User: The target is a LysM peptidoglycan-binding domain-containing protein from Chloroflexota.

Target sequence: MSKEAFDRQDHKTSKPKAGATVFKGSHTVKTGETLSQIAQEHYGSPDREKWMAIFEANKEVIGDNPSALKVGQVIRIPKL

Starting antibody Fv, with heavy (HC) and light (LC) chains each numbered sequentially: VH: EVQLVESGGGLVKPGGSLRLSCAASGFTFSKYGMSWVRQTPEKRLEWVATISSSGSNTYFPDSVQGRFTISRDNAKNSLYLQMNSLRAEDTAVYYCARDINSSGRGGDGSWGQGTTVTVSS VL: DIVMTQTPLSLSVTPGQPASISCKSSQSLLFDGEDNYLNWYLQKPGQSPQLLIYLASKRASGVPDRFSGSGSGTDFTLKISRVEAEDVGVYYCLQDFVYPQTFGGGTKVEIK

Structure prediction before any mutation:
Amino acid sequence: MSKEAFDRQDHKTSKPKAGATVFKGSHTVKTGETLSQIAQEHYGSPDREKWMAIFEANKEVIGDNPSALKVGQVIRIPKL
Amino acid sequence: EVQLVESGGGLVKPGGSLRLSCAASGFTFSKYGMSWVRQTPEKRLEWVATISSSGSNTYFPDSVQGRFTISRDNAKNSLYLQMNSLRAEDTAVYYCARDINSSGRGGDGSWGQGTTVTVSS
Amino acid sequence: DIVMTQTPLSLSVTPGQPASISCKSSQSLLFDGEDNYLNWYLQKPGQSPQLLIYLASKRASGVPDRFSGSGSGTDFTLKISRVEAEDVGVYYCLQDFVYPQTFGGGTKVEIK
Repeated sequence: MSKEAFDRQDHKTSKPKAGATVFKGSHTVKTGETLSQIAQEHYGSPDREKWMAIFEANKEVIGDNPSALKVGQVIRIPKL
Repeated sequence: EVQLVESGGGLVKPGGSLRLSCAASGFTFSKYGMSWVRQTPEKRLEWVATISSSGSNTYFPDSVQGRFTISRDNAKNSLYLQMNSLRAEDTAVYYCARDINSSGRGGDGSWGQGTTVTVSS
Repeated sequence: DIVMTQTPLSLSVTPGQPASISCKSSQSLLFDGEDNYLNWYLQKPGQSPQLLIYLASKRASGVPDRFSGSGSGTDFTLKISRVEAEDVGVYYCLQDFVYPQTFGGGTKVEIK
């Protein structure tokens, strides 16, 4: 129950955000994997809404291109 | 069959607020992500907000982030846009749109007829 | 942000003749080597925009087969094989690959 919230390197802007993202697990990117395959594994669906949720929750790790995953990246899987 | 009907537009002074509604019918609303898109007087189209099918994820451009809130009521087949701190540049026709690819069934990207928001002194 | 550039700004077409509209994106819209997240819309006079093409090349429900989309990556084309009077209006491309979603500036198609 107690979180590591204070230990995070979180330089949030002053803008409030609705609700905190809830995560159900993590995934280390394997050779040749795409966000749609990761979405299929964790949600049972490769649809854009599913892989976009992963992408937006992990932009700090992935960067700006949903097609540019790198082997070894650790992706947190949001609860939908 | 798919119908989207926007309402709640009007004339408002800068700094004011408006709440737009979109009533959906002819499809299973809870299976689709929904968006608001606006058309400026110059006829440019600008994306305003998206909400996921369950309502758990919302997305905004920087131009409205912190001022606008998107929500949905899947039991009432309704989509909402709360617009606060309105500016002259928010003047536009606001459209409700069903996301094309959220359910894996593309091909019907219905938009409503729009509701006009005018922000003027 | 992905900048979408449409050309031409306007077209004046003799009825029954073909028309072609270009849309170029500042970044690739190709996802997973398979899908290009590029849509085309037509806004007829006095109406809301209506979807013509999604995923670069797939026709939306009810759209006549004289409309076709092609292209991949950053370069996309909408073609109308034979323009009819009902095809007049402003055509827009949209990328819905990444947020913010962004539209092209529009191409006005008229009959001469």

Expert: All structures and effects here come from computation, not experiment.

User: What's HC N57K + LC D96S + LC Q101E likely to do to binding?

Expert: Likely enhance it. LC Gln101 only grazes target Arg48, whereas glutamate forms a salt bridge with it. LC Ser96 keeps the backbone hydrogen bond to that arginine, and HC Lys57 rests against target Leu80, which asparagine hardly reaches. The new charge pair plausibly helps, though no replacement is tested alone. This design becomes the baseline.

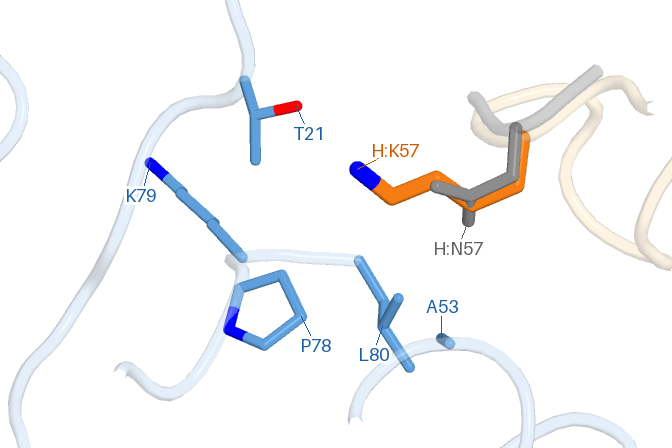
HC N57K near Thr21, Ala53 and Leu80, with the old side chain gray, the new one orange and target residues blue. Only one of the repeated predictions is pictured each time, with dashes for its possible hydrogen bonds; some don't hold up in repeat predictions, and the text doesn't count them.

User: How would you describe the impact of HC S102Y + LC D32H + LC S96Q?

Expert: Strongly positive, most likely. In CDR-L1, LC His32 gives up aspartate's side-chain bond to target Ser67, but lies against Thr34, Ser67 and Leu69 and hydrogen-bonds to the backbone of Leu35 and Pro66. A ring that both packs and bonds seems to suit this patch. HC Tyr102 and LC Gln96 add packing around target Arg48 that the serines lack. All three replacements join the baseline.

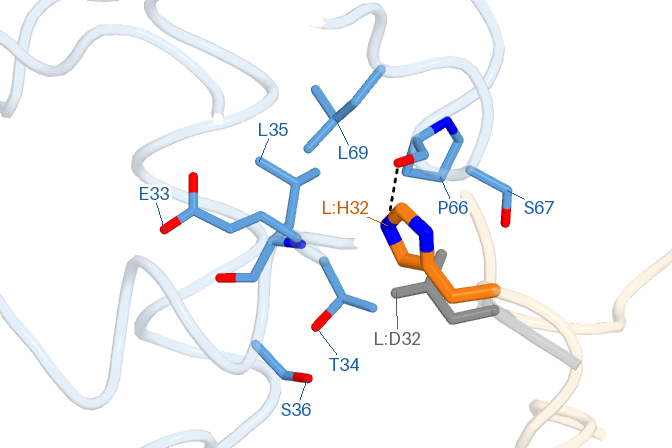
LC D32H among target Thr34, Leu35, Pro66, Ser67 and Leu69.

User: Does the LC F31N + LC Q96V + LC Y99G design bind less or more avidly than the baseline?

Expert: Much less avidly, by prediction, and no reliable pose emerges. In the baseline, LC Phe31 nestles among target Leu35, Ser36, Trp51 and Pro66, LC Gln96 meets Arg48, and LC Tyr99 covers Met52 and Glu56. Removing both rings probably costs substantial nonpolar contact.

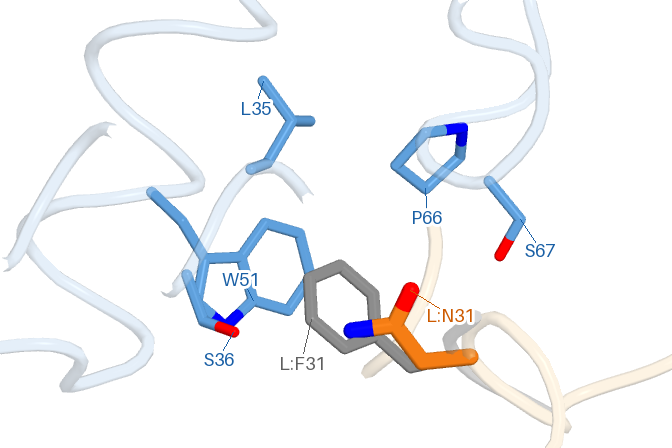
LC F31N overlaid on the earlier pose, near target Leu35, Trp51 and Pro66.

User: Characterise the effect of HC S52R + HC S54E + LC F31Y.

Expert: Very unfavourable: predicted binding suffers greatly. HC Arg52 touches target Glu49 as serine does, with no salt bridge. LC Tyr31 trades packing on target Leu35 for hydrogen bonds to the backbone there. The pose shifts, and although HC Glu54 reaches target Leu80, HC Ser56 and Lys57 lose it. The extra bulk may not fit.

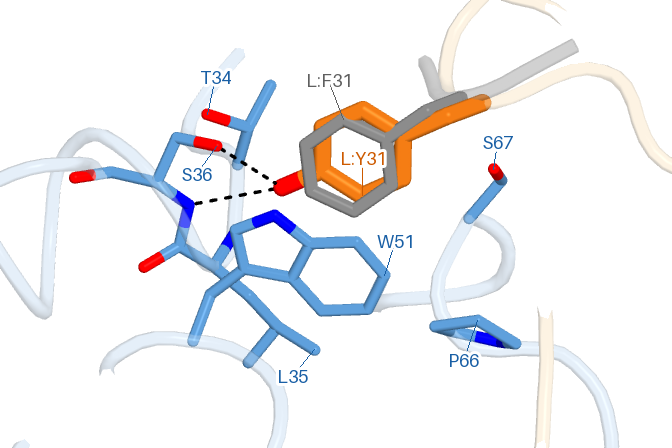
LC F31Y beside target Leu35, Ser36, Trp51 and Pro66.

User: Would HC Y102R + LC F31V + LC Y37G outcompete the baseline?

Expert: No, it is predicted to lose heavily, with no dependable pose. It removes three rings: HC Tyr102 on target Arg48, LC Phe31 on Trp51, and LC Tyr37, which packs against both and hydrogen-bonds to Trp51. The incoming arginine may also repel target Arg48.

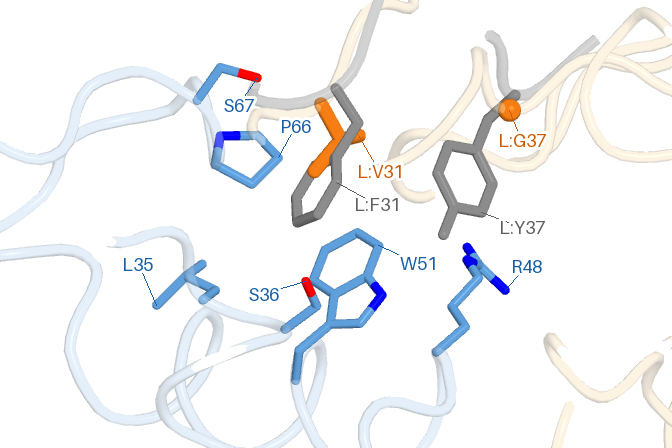
LC F31V + LC Y37G near target Arg48, Trp51 and Pro66.

User: Is binding lower or higher after HC S53R + LC L30Q + LC Y37K?

Expert: Far lower, as modelled, and the placement is uncertain. In the baseline, HC Ser53 bonds to target Glu49 and the LC Leu30 backbone to Ser67. Replacing LC Tyr37 with lysine could both uncover target Trp51 and put a positive charge beside Arg48.

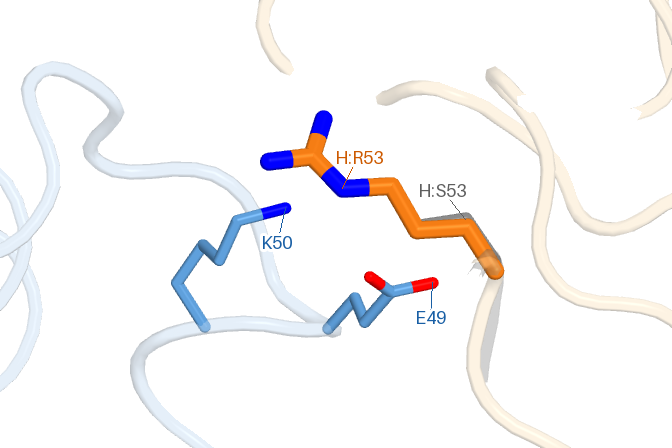
HC S53R overlaid on the earlier pose, near target Glu49 and Lys50.

User: What's HC S53R + HC S54W + HC S103R likely to do?

Expert: Likely diminish binding. HC Arg53 replaces serine's hydroxyl bond with salt bridges to target Asp47 and Glu49, but sits near the like-charged Lys50. HC Trp54 finds no lasting contact, and HC positions 102 and 103 lose their backbone bonds to target Asp47. The salt bridges apparently cannot cover these costs.

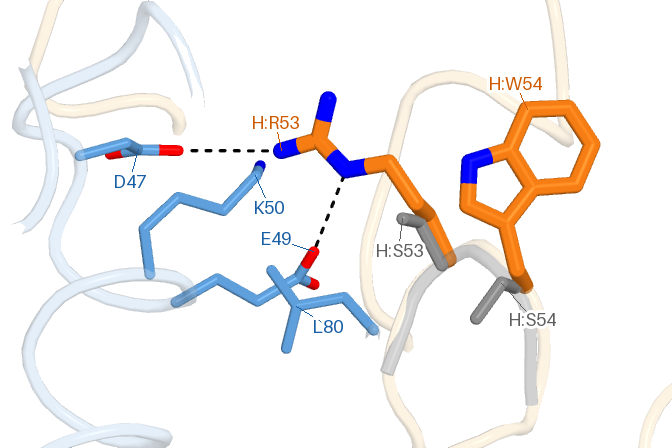
HC S53R + HC S54W near target Asp47, Glu49, Lys50 and Leu80.

User: How would you describe the impact of HC Y102E + LC H32F + LC F97Y?

Expert: Strongly negative, most likely, without a trustworthy pose. Phenylalanine cannot make the side-chain hydrogen bonds of LC His32. The design also removes the HC Tyr102 ring from target Arg48 and adds a hydroxyl to LC Phe97, which lies on target Pro66. Any of these could matter.

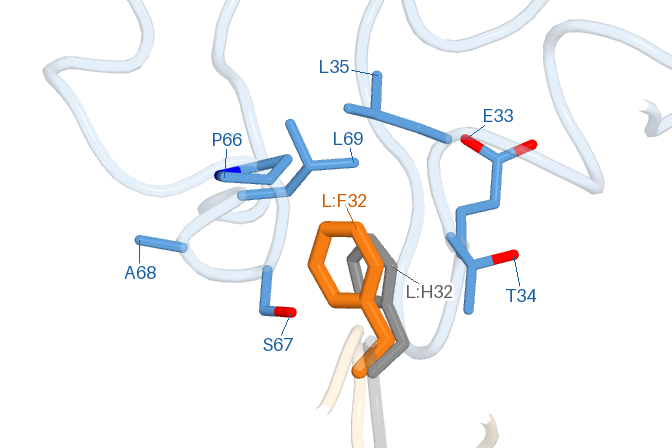
LC H32F overlaid on the earlier pose, near target Leu35, Pro66 and Ser67.

User: Does HC S53G + HC S103E + LC V98I bind less or more avidly than the baseline?

Expert: About equally avidly, by prediction. HC Gly53 keeps only the backbone bond to target Glu49. HC Glu103 gains a bond to target Ser45 but loses one to Asp47, whose charge it shares. LC Ile98 extends valine's contact from target Pro66 to Phe55. Gains and losses may cancel, and the baseline stays.

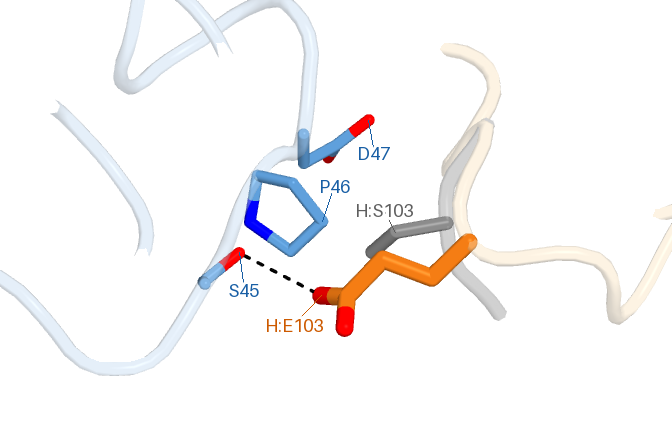
HC S103E beside target Ser45, Pro46 and Asp47.

User: Characterise the effect of HC I100N + LC V98L + LC Y99W.

Expert: Very unfavourable for predicted binding. LC Leu98 and Trp99 keep the old contacts and add target Phe55 and Arg48, respectively. However, HC Asn100 loses isoleucine's faint touch on target Asp47, and HC Tyr102 and Ser103 lose their backbone bonds to it, though a serine side-chain bond appears. CDR-H3 may be unsettled.

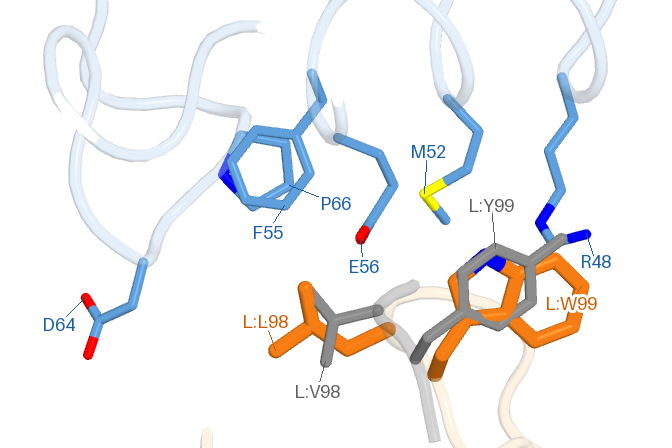
LC Y99W + LC V98L near target Arg48, Met52, Phe55, Glu56 and Pro66.

User: Would HC S56D + HC Y59F + LC Q96T outcompete the baseline?

Expert: No, it would plausibly lose by a wide margin. HC Asp56 loosens serine's contact with target Leu80, while HC Phe59 still meets target Glu56 and LC Thr96 still holds Arg48. These small changes do not explain so large a drop.

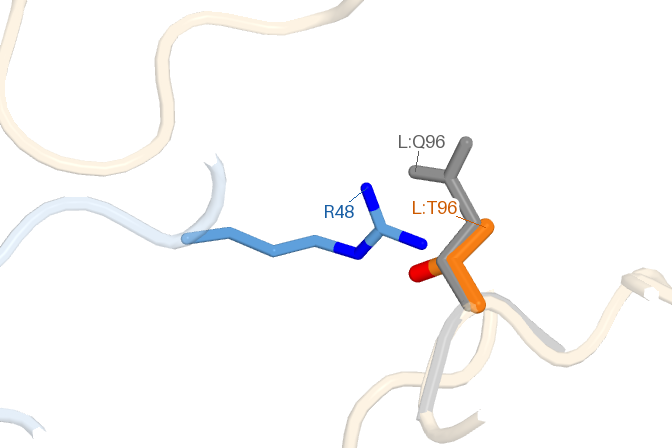
LC Q96T beside target Arg48.

User: Is binding lower or higher after HC S53Y + HC I100K + LC L30H?

Expert: Much lower, as predicted. HC Tyr53 loses serine's side-chain bond to target Glu49, but so does glycine in a design that holds level. HC Lys100 and LC His30 keep their predecessors' contacts. Despite gains nearby, HC Ser52 leaves target Glu49 and LC His32 loses its bond to Leu35, suggesting a subtly altered fit.

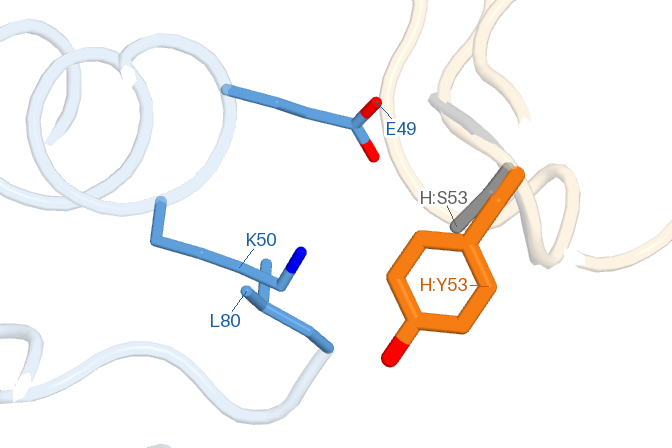
HC S53Y near target Glu49, Lys50 and Leu80.

User: What's LC F31S + LC Y37F + LC Y99D likely to do?

Expert: Likely diminish binding sharply, and no convincing pose forms. Target Trp51 stands to lose both the LC Phe31 ring and the LC Tyr37 hydroxyl. Aspartate in place of LC Tyr99 would face target Met52 and the acidic Glu56, probably a poor match.

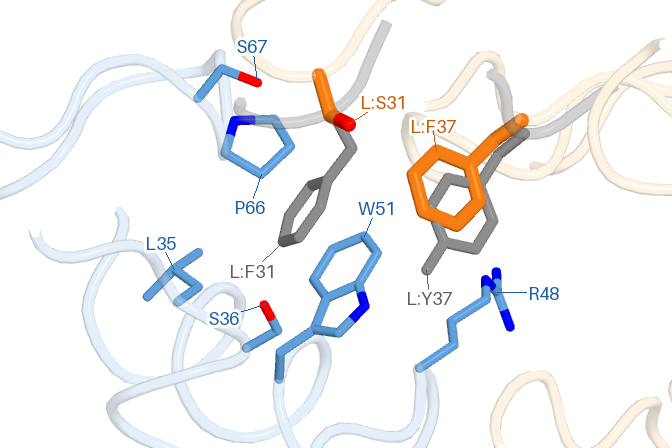
LC F31S + LC Y37F overlaid on the earlier pose, near target Arg48, Trp51 and Pro66.

User: How would you describe the impact of HC Y32I + HC T58N + LC H32N?

Expert: Negative, most likely. Both HC positions are peripheral. LC Asn32 bonds to target Ser67 but lacks histidine's hold on Leu35, Pro66 and Leu69, and LC Phe31 slips off Leu35. The smaller amide seems unable to span this patch.

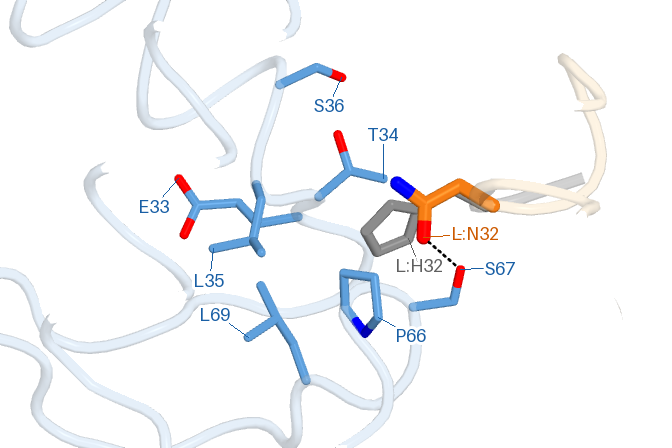
LC H32N among target Thr34, Leu35, Pro66, Ser67 and Leu69.

User: Does HC S53N + HC I100L + LC F31W bind less or more avidly than the baseline?

Expert: Far less avidly, by prediction, with the pose unresolved. Tryptophan may overfill the space LC Phe31 occupies between target Leu35, Trp51 and Pro66. The HC replacements, near target Glu49 and Asp47, could contribute too.

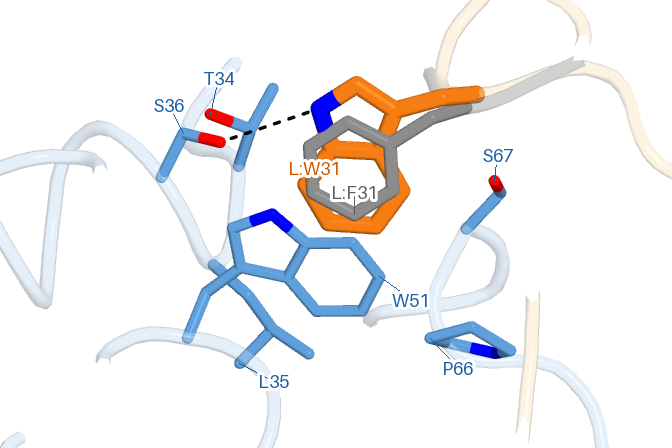
LC F31W near target Leu35, Trp51 and Pro66.

User: Characterise the effect of HC I100N + LC H32N + LC Q96M.

Expert: Very unfavourable for modelled binding. LC Met96 preserves glutamine's contacts with target Arg48, but LC Asn32 again loses Leu35, Pro66 and Leu69. With HC Asn100, HC Tyr102 again loses its bond to target Asp47, hinting that isoleucine supports CDR-H3.

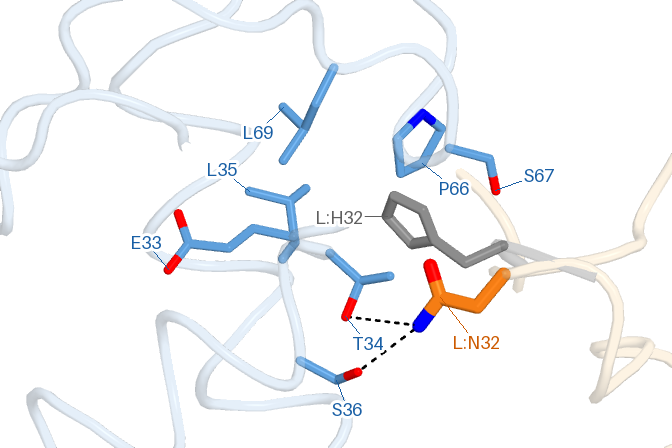
LC H32N near target Thr34, Pro66, Ser67 and Leu69.

User: Would LC E34K + LC Y37H + LC Y99L outcompete the baseline?

Expert: No, it is expected to fall far behind. LC Lys34 loses a marginal contact, and LC Leu99 still covers target Met52 and Glu56. LC His37 packs on target Trp51 but loses tyrosine's hydrogen bond to it and its contact with Arg48, perhaps because it is shorter.

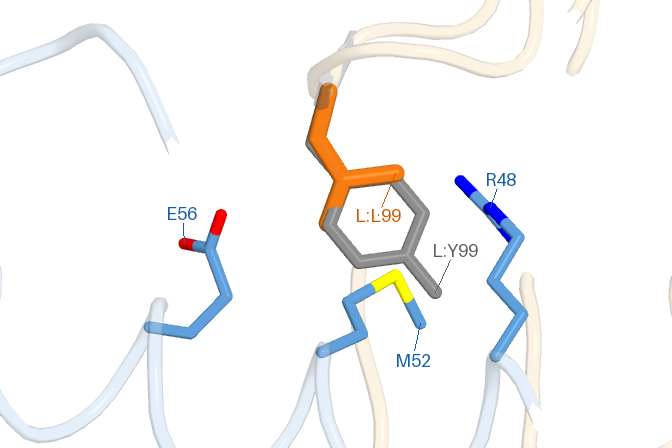
LC Y99L beside target Arg48, Met52 and Glu56.

User: Which design is best overall, and what does this target want?

Expert: The best carries HC N57K + HC S102Y + LC D32H + LC D96Q + LC Q101E. It has a confidently modelled interface and is predicted to bind far better than the start.

Final sequence: VH: EVQLVESGGGLVKPGGSLRLSCAASGFTFSKYGMSWVRQTPEKRLEWVATISSSGSKTYFPDSVQGRFTISRDNAKNSLYLQMNSLRAEDTAVYYCARDINYSGRGGDGSWGQGTTVTVSS VL: DIVMTQTPLSLSVTPGQPASISCKSSQSLLFHGEDNYLNWYLQKPGQSPQLLIYLASKRASGVPDRFSGSGSGTDFTLKISRVEAEDVGVYYCLQQFVYPETFGGGTKVEIK

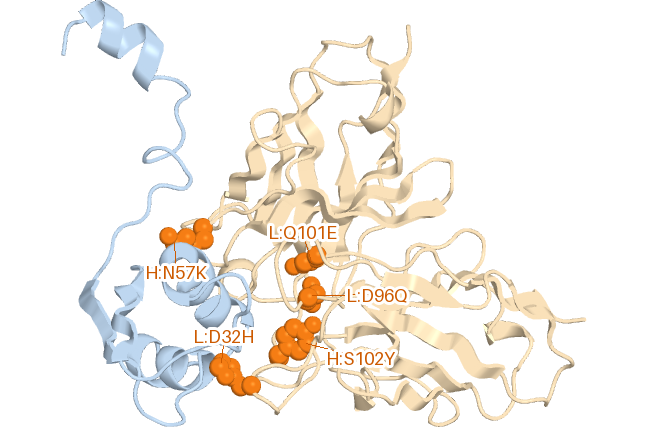
The final complex, with the target pale blue, the binder pale orange and side chains that differ from the start as orange spheres.

Since replacements come in groups, individual preferences are inferences. The predictions favour aromatics on the target's nonpolar surfaces: LC Phe31 among Leu35, Trp51 and Pro66, LC Tyr37 across Arg48 and Trp51, and LC Tyr99 over Met52 and Glu56. They favour LC His32 for packing and bonding between target Thr34 and Leu69. Target Arg48 suits the negative charge of LC Glu101, with packing from LC Gln96 and HC Tyr102. Small residues at HC 52 and 53 suit target Glu49, while HC Lys57 meets Thr21 and Leu80.

The predictions argue against resizing LC Phe31, replacing LC Tyr37, Tyr99 or His32, crowding CDR-H2, and disturbing HC Ile100 or the CDR-H3 backbone bonds to target Asp47.